Client: What surface does this antibody Fv cover on its target, a DUF465 domain-containing protein from Pseudomonadota?

The target sequence is: MGQPIDPEQLSRLVSRLAELRQEHRDLDAAIARLQRDLQADELLLKRMKKRKLALKDQIAWIENRLIPDEPA

The starting Fv is: VH: QVQLKESGPGLVAPSQSLSITCTVSGFDLEILIIHWVRQPPGKGLEWLGMMRISDSTYYNSALKSRLSISKDNSKSQVFLKMNSLQTDDTAMYYCASRDLEQAAGMDYWGQGTSVTVSS VL: DIVMTQSPSSLAMSVGQKVTMNCKSSQSLLYSELQMNYLAWYQQKPGQSPKLLIYFASERESGVPDRFIGSGSGTDFTLTISSVEAEDLADYFCQQSFQTPYTFGGGTKVEIK

Structure prediction before any mutation:
Amino acid sequence: MGQPIDPEQLSRLVSRLAELRQEHRDLDAAIARLQRDLQADELLLKRMKKRKLALKDQIAWIENRLIPDEPA
Amino acid sequence: QVQLKESGPGLVAPSQSLSITCTVSGFDLEILIIHWVRQPPGKGLEWLGMMRISDSTYYNSALKSRLSISKDNSKSQVFLKMNSLQTDDTAMYYCASRDLEQAAGMDYWGQGTSVTVSS
Amino acid sequence: DIVMTQSPSSLAMSVGQKVTMNCKSSQSLLYSELQMNYLAWYQQKPGQSPKLLIYFASERESGVPDRFIGSGSGTDFTLTISSVEAEDLADYFCQQSFQTPYTFGGGTKVEIK
Repeated sequence: MGQPIDPEQLSRLVSRLAELRQEHRDLDAAIARLQRDLQADELLLKRMKKRKLALKDQIAWIENRLIPDEPA
Repeated sequence: QVQLKESGPGLVAPSQSLSITCTVSGFDLEILIIHWVRQPPGKGLEWLGMMRISDSTYYNSALKSRLSISKDNSKSQVFLKMNSLQTDDTAMYYCASRDLEQAAGMDYWGQGTSVTVSS
Repeated sequence: DIVMTQSPSSLAMSVGQKVTMNCKSSQSLLYSELQMNYLAWYQQKPGQSPKLLIYFASERESGVPDRFIGSGSGTDFTLTISSVEAEDLADYFCQQSFQTPYTFGGGTKVEIK
């Protein structure tokens, strides 16, 4: 159950969503770059994939706050 | 280890354009976010803009119409261009990188290049 | 744009004294769902490039001594040097990374008596 979002808090969430989407795109590009390199650091790649999953969850959380899909 | 080095023109006449190159070594530019920051003599730091890994660029709101950032991954270089220079654009210009794993702050900085705009 | 205001503009301390400096933002830097404040502190020694000290308001960057302590939340942040050393002579800047443009504070100059 969420609280009503005042306009200032809404603006901050929109700003964070934009930043998180940018970070997700950056990680996508970095992972793709590392996967093309046969000598890539496997630990770095694993950590980036883990962070990408975490960003996906954070993005989904904000999207649900901004565009609830109930009760249609 | 990530190393950044700026190179620029030193002295520029008013109304001309500034071009500064940031050369990256010790790490793959394709997985770094590069920021540009300047510092007028005796003054504080001013964020100018950044180039993201996805190639999106973002700029200081007040300077946006005069700035562009581009890169050449094959040369491991990022470029800052600023048009219509005036004397108050005199500053030390830095490039800095952000580590994707921490997503925290600018943890690597070049030594800076001094740019003087003569009146 | 988010305005960052630092105080004091300068201060002078003897070795071993506690140094406290403040940074205030015009908007909250707290992403409350994660309890993360998007604020960093940088040190700039004379003639040198800035160096990252603190990120997320309170996390020390690798290699930064324990005497550097970041605290605060929302709009009010503090950098403390618990026992200042001669090598801490520098300008200190806060920066927000909550939204572009990523603005800096005006800085606090710390001098050692």

Consultant: It covers a helical surface rich in charged residues. The target's R12 and R16 lie toward one end, E19, Q22 and D26 run through the middle, and A30 and R33 follow. Farther along the sequence, L44, R47, M48, W61 and I62 also meet the antibody. I mark antibody residues HC or LC for heavy or light chain, numbered sequentially along each, and leave target residues unprefixed. Every structure here, and every gain, loss or lack of change, is a computational estimate rather than a measurement.

Client: HC S56, in CDR-H2, only grazes Q22. Would HC S56N be a step backward for this binder?

Consultant: No, the prediction is more like standing still. The asparagine brushes R25 instead, so one marginal contact seems to replace another. The starting design remains the baseline.

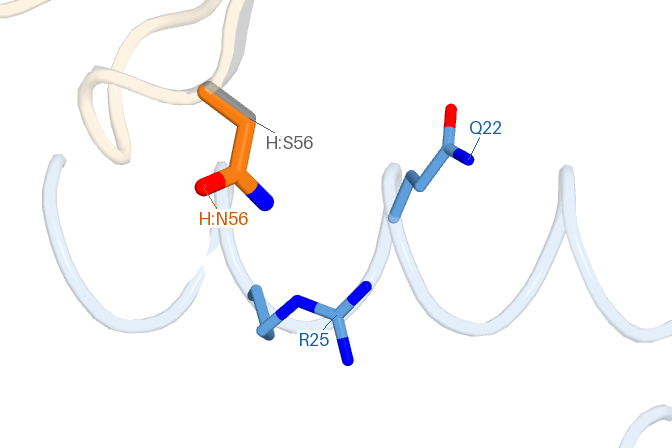
HC S56N near target Q22 and R25, with the old side chain in gray, the new one in orange and target residues in blue. Dashes in these pictures mark polar contacts in a single prediction; the text follows the consensus of the predictions, so the two can differ.

Client: LC F98, in CDR-L3, rests against R12 and R16 and has a backbone hydrogen bond to R16. Would LC F98L help or hurt the interaction?

Consultant: It is predicted to hurt, so the phenylalanine stays. The variant has no reliable modelled placement, which leaves its contacts unknown. Perhaps leucine cannot match the flat face that an aromatic ring offers arginine side chains.

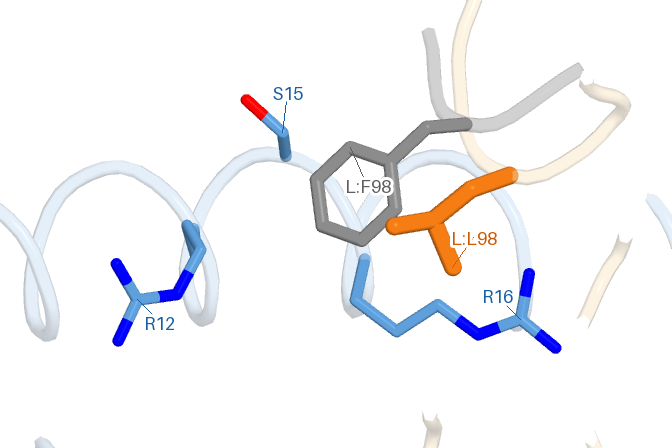
LC F98L with target R12, S15 and R16.

Client: HC I31, in CDR-H1, sits against A30 and R33. Is binding enhanced by the HC I31V variant?

Consultant: No, predicted binding is diminished, and the baseline stands. How this variant docks is uncertain. Valine is one carbon smaller and may fill the space beside A30 less well, but that is an inference.

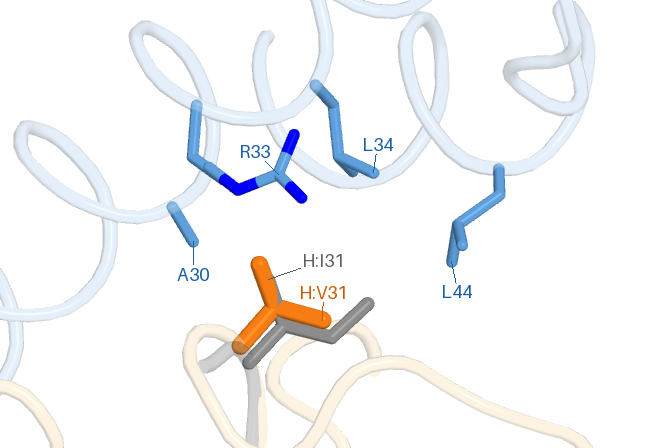
HC I31V with target A30, R33, L34 and L44.

Client: HC R52, in CDR-H2, forms salt bridges with E19 and D26 and lies against Q22 and D26. Would you expect HC R52Y to loosen the binder's hold?

Consultant: Yes, the modelled hold loosens greatly, and the mutation is dropped. No dependable arrangement of the complex emerges. Tyrosine has no positive charge to offer this acidic stretch, which probably accounts for the loss.

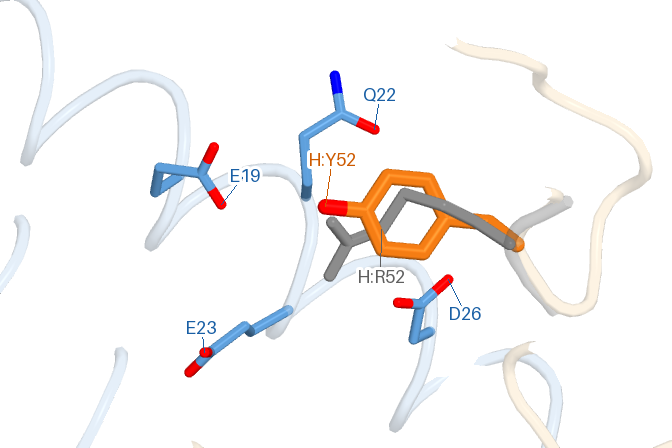
HC R52Y, superimposed on the baseline's pose, with target E19, Q22, E23 and D26.

Client: HC R98, in CDR-H3, has no consistent contact with the target in this baseline. Briefly: HC R98G and binding?

Consultant: It impairs predicted binding severely, so the arginine stays. The variant cannot be placed with confidence, and the baseline's contacts do not explain the result. Glycine might make the loop too flexible, or the charge might matter near the target's acidic residues.

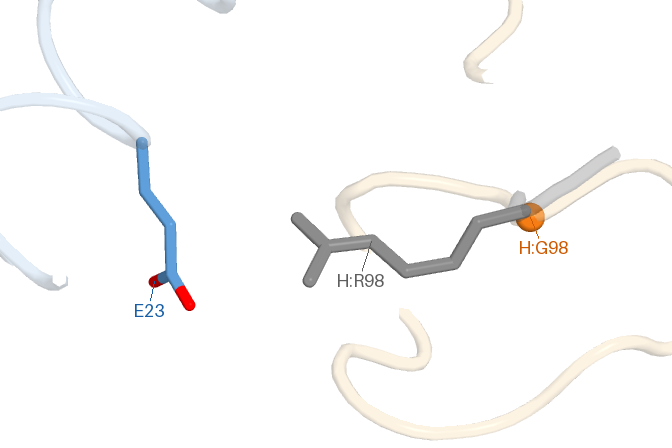
HC R98G with target E23.

Client: Back to LC F98 and its contacts with R12 and R16. Would LC F98R be a step backward?

Consultant: Yes, computed binding worsens sharply, and the baseline is unchanged. There is no trustworthy structure to inspect, but a positive side chain would plausibly be repelled by those arginines, on top of losing the ring's packing.

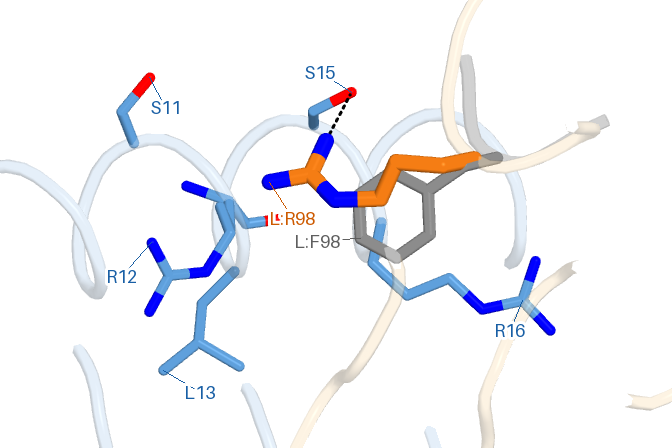
LC F98R with target S11, R12, L13, S15 and R16.

Client: LC Y38, in CDR-L1, leans on R16 and hydrogen-bonds to it. Would LC Y38W help or hurt?

Consultant: It helps, by the prediction, and LC Y38W joins the baseline. Tryptophan gives up the hydrogen bond but still lies against R16, where its broader ring may suit the arginine's flat, charged end. Elsewhere, HC R52 gains a salt bridge with E23, and LC L30 gains a backbone hydrogen bond to R12. HC R98 also comes near R51, a potentially repulsive pairing. The benefit may therefore come partly from the wider interface settling differently.

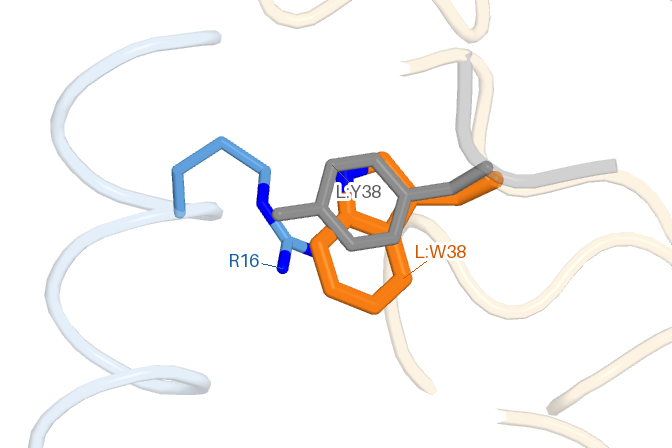
LC Y38W with target R16.

Client: In this baseline, LC F98 touches S15 as well as R12 and R16, and keeps its backbone bond to R16. Is binding enhanced by LC F98D?

Consultant: No, it is predicted to be diminished, so the mutation is not kept. Aspartate does form salt bridges with R12 and R16, and the backbone bond survives. HC F27 gains packing with L44, HC E101 with R47, and LC S28 gains a backbone bond to R12. However, the salt bridges from HC R52 to E23 and from HC E30 to R36 disappear, as does the contact of HC I31 with R33. Matching the local charge apparently does not repay the loss of the ring and the changes across the interface.

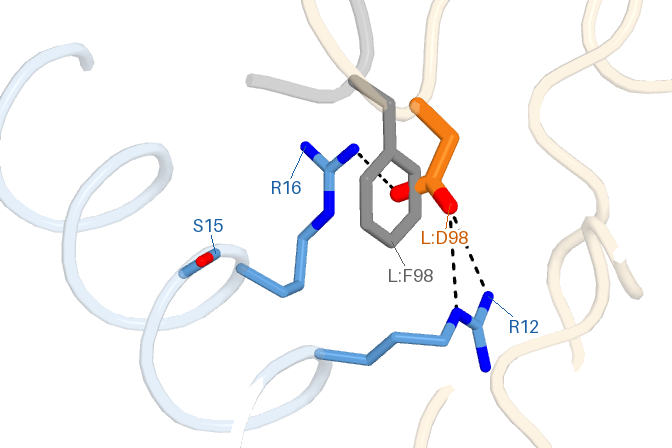
LC F98D with target R12, S15 and R16.

Client: HC E30, in CDR-H1, lies along R33 and forms salt bridges with R33 and R36. Would you expect HC E30G to loosen the hold?

Consultant: No, it tightens the predicted hold, and the baseline now carries LC Y38W/HC E30G. Glycine only skims R33, while HC D28 now packs against that arginine. HC I31 loses its contact with R33, and LC L30 its backbone bond to R12. These contacts do not readily explain a gain. Glycine may let the loop adopt a more comfortable shape, and exposed salt bridges often contribute little because water competes for the charges.

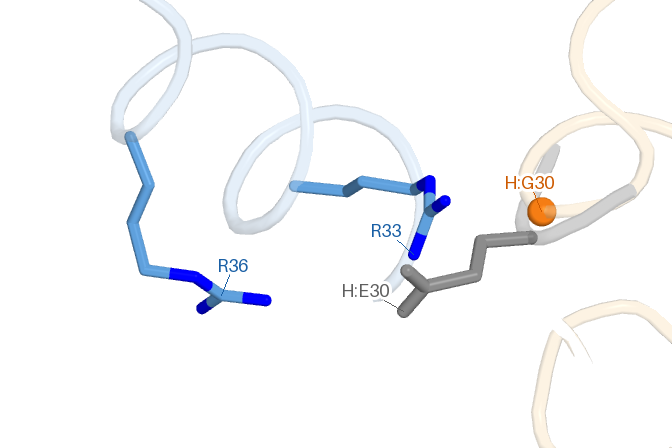
HC E30G with target R33 and R36.

Client: LC F98 still meets R12, S15 and R16 in the updated baseline. Briefly: LC F98L and binding, in this setting?

Consultant: It impairs computed binding badly, and phenylalanine is retained. Leucine makes no lasting contact with the target. LC S28 also leaves R12, LC S97 loses its backbone bond to R16, and HC R52 loses E23. With leucine, arginine and aspartate all falling short, the likely requirement is the ring's size and shape, beyond hydrophobicity or charge alone.

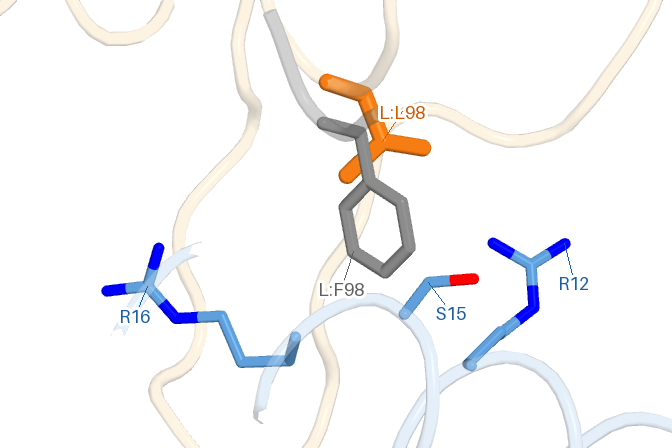
LC F98L with target R12, S15 and R16.

Client: LC Y31, in CDR-L1, nestles against R16 and I62. Would LC Y31D be a step backward?

Consultant: Yes, modelled binding worsens, so the tyrosine stays. Aspartate makes a salt bridge with R16, but the packing against R16 and I62 is gone. A large ring can reach both a charged and a nonpolar neighbor, which seems worth more here than a charge pair.

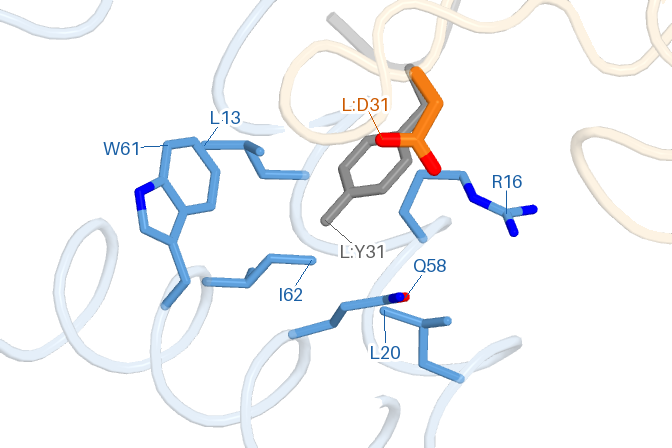
LC Y31D with target L13, R16, L20, Q58, W61 and I62.

Client: HC R98 now has a salt bridge with E23, while sitting near the similarly charged R51. Would HC R98G help or hurt in this baseline?

Consultant: It is predicted to hurt a great deal, and is set aside. Glycine has no stable contact, and HC R52 loses E23, LC F98 loses S15, and LC Y102 no longer packs against E19. Any relief from R51 appears outweighed. Since this mutation is also costly in the starting design, where the salt bridge is absent, the arginine may support the loop's shape as well.

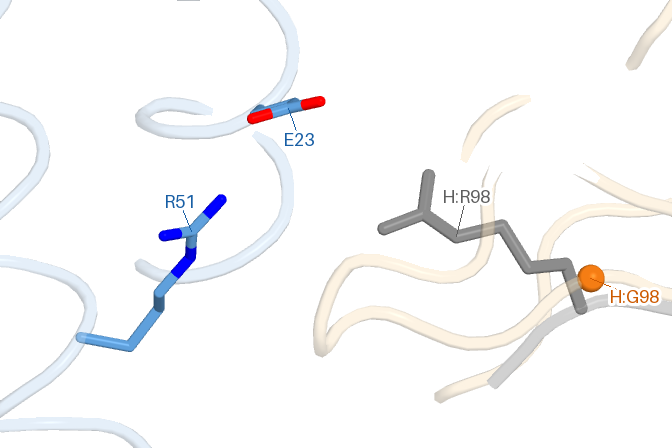
HC R98G with target E23 and R51.

Client: HC R52 currently pairs with E23 and D26 and rests on Q22 and D26. Is binding enhanced by the HC R52L variant?

Consultant: No, expected binding is greatly diminished, and the baseline holds. The variant's position on the target is too uncertain to describe. Neither an aromatic nor an aliphatic replacement serves here, which suggests that this site needs arginine's charge and reach.

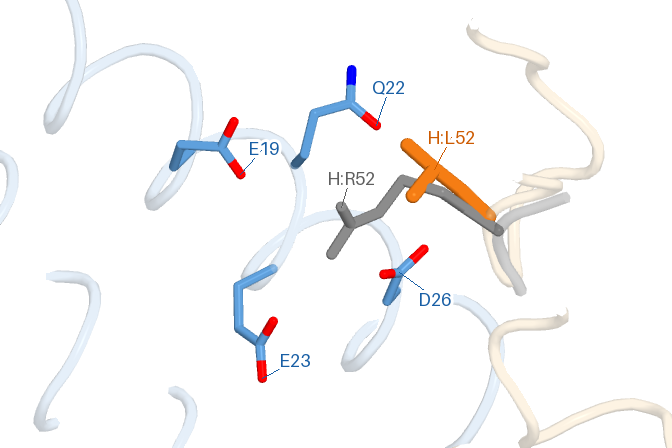
HC R52L, superimposed on the baseline's pose, with target E19, Q22, E23 and D26.

Client: HC E101, in CDR-H3, touches L44 and forms a salt bridge with R47. Would you expect HC E101Y to loosen the hold?

Consultant: Yes, the computed hold loosens dramatically, so glutamate stays. Tyrosine still touches L44 but cannot make the salt bridge. HC L100 also parts from M48, HC R52 from E23, and LC S97 from R16. The negative charge probably helps anchor this loop, and the bulkier ring may displace it.

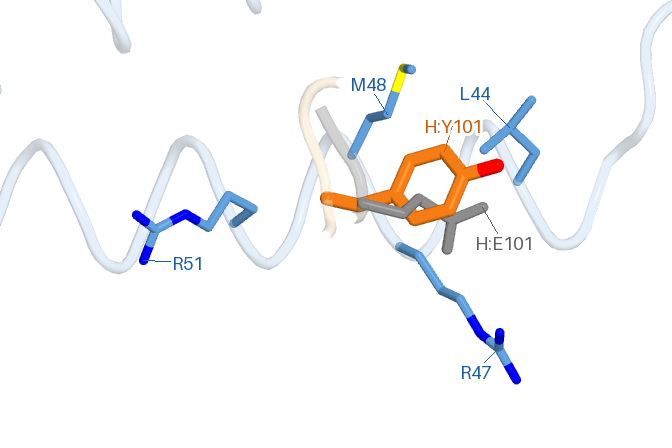
HC E101Y with target L44, R47, M48 and R51.

Client: LC S97, in CDR-L3, has a backbone hydrogen bond to R16. Briefly: LC S97G and binding?

Consultant: It strongly impairs predicted binding and is not carried forward. Glycine keeps no regular contact, neighboring LC F98 loses S15, HC R52 loses E23, and HC R98 is no longer close to R51. A backbone bond can still depend on the side chain: serine may hold the loop in a shape that glycine lets slip.

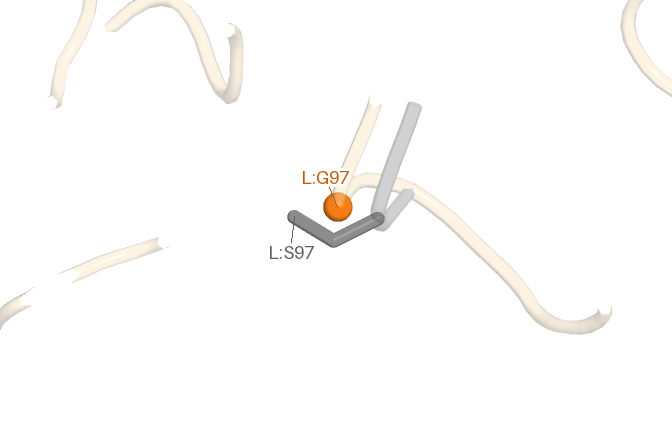
LC S97G, with no target residue near enough to be drawn.

Client: Which design comes out best overall?

Consultant: The one carrying LC Y38W/HC E30G. Its predicted binding is far better than the starting design's, though confidence in the modelled interface is moderate.

Its sequence is: VH: QVQLKESGPGLVAPSQSLSITCTVSGFDLGILIIHWVRQPPGKGLEWLGMMRISDSTYYNSALKSRLSISKDNSKSQVFLKMNSLQTDDTAMYYCASRDLEQAAGMDYWGQGTSVTVSS VL: DIVMTQSPSSLAMSVGQKVTMNCKSSQSLLYSELQMNWLAWYQQKPGQSPKLLIYFASERESGVPDRFIGSGSGTDFTLTISSVEAEDLADYFCQQSFQTPYTFGGGTKVEIK

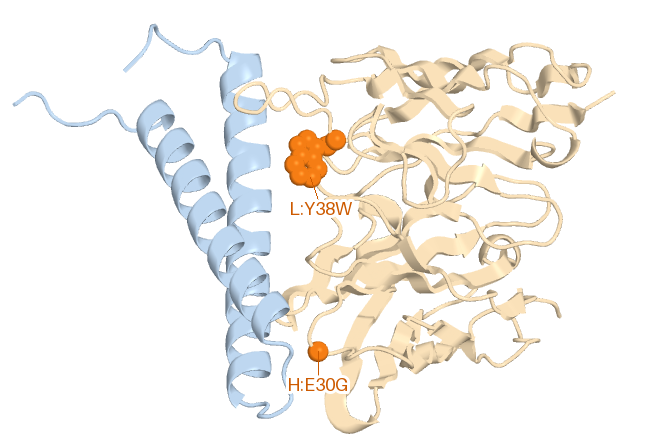
The whole final complex, with the target in pale blue, the binder in pale orange and the LC Y38W/HC E30G changes as orange spheres.

Client: So what does this target want from a binder?

Consultant: The predictions favor aromatic side chains around R12 and R16: phenylalanine at LC 98, tryptophan at LC 38 and tyrosine at LC 31, which also reaches I62. They favor arginine at HC 52 facing E23 and D26, arginine at HC 98 facing E23, and glutamate at HC 101 opposite R47. Near A30 and R33, they prefer isoleucine at HC 31 and glycine at HC 30, with HC D28 supplying the salt bridge to R33.

They argue against trading the rings at LC 31 or LC 98 for aspartate just to pair with an arginine, and against leucine or arginine at LC 98. They also disfavor trimming HC I31 to valine, removing the charge at HC 52 or HC 101, and placing glycine at HC 98 or LC 97, where loop shape may matter as much as direct contact.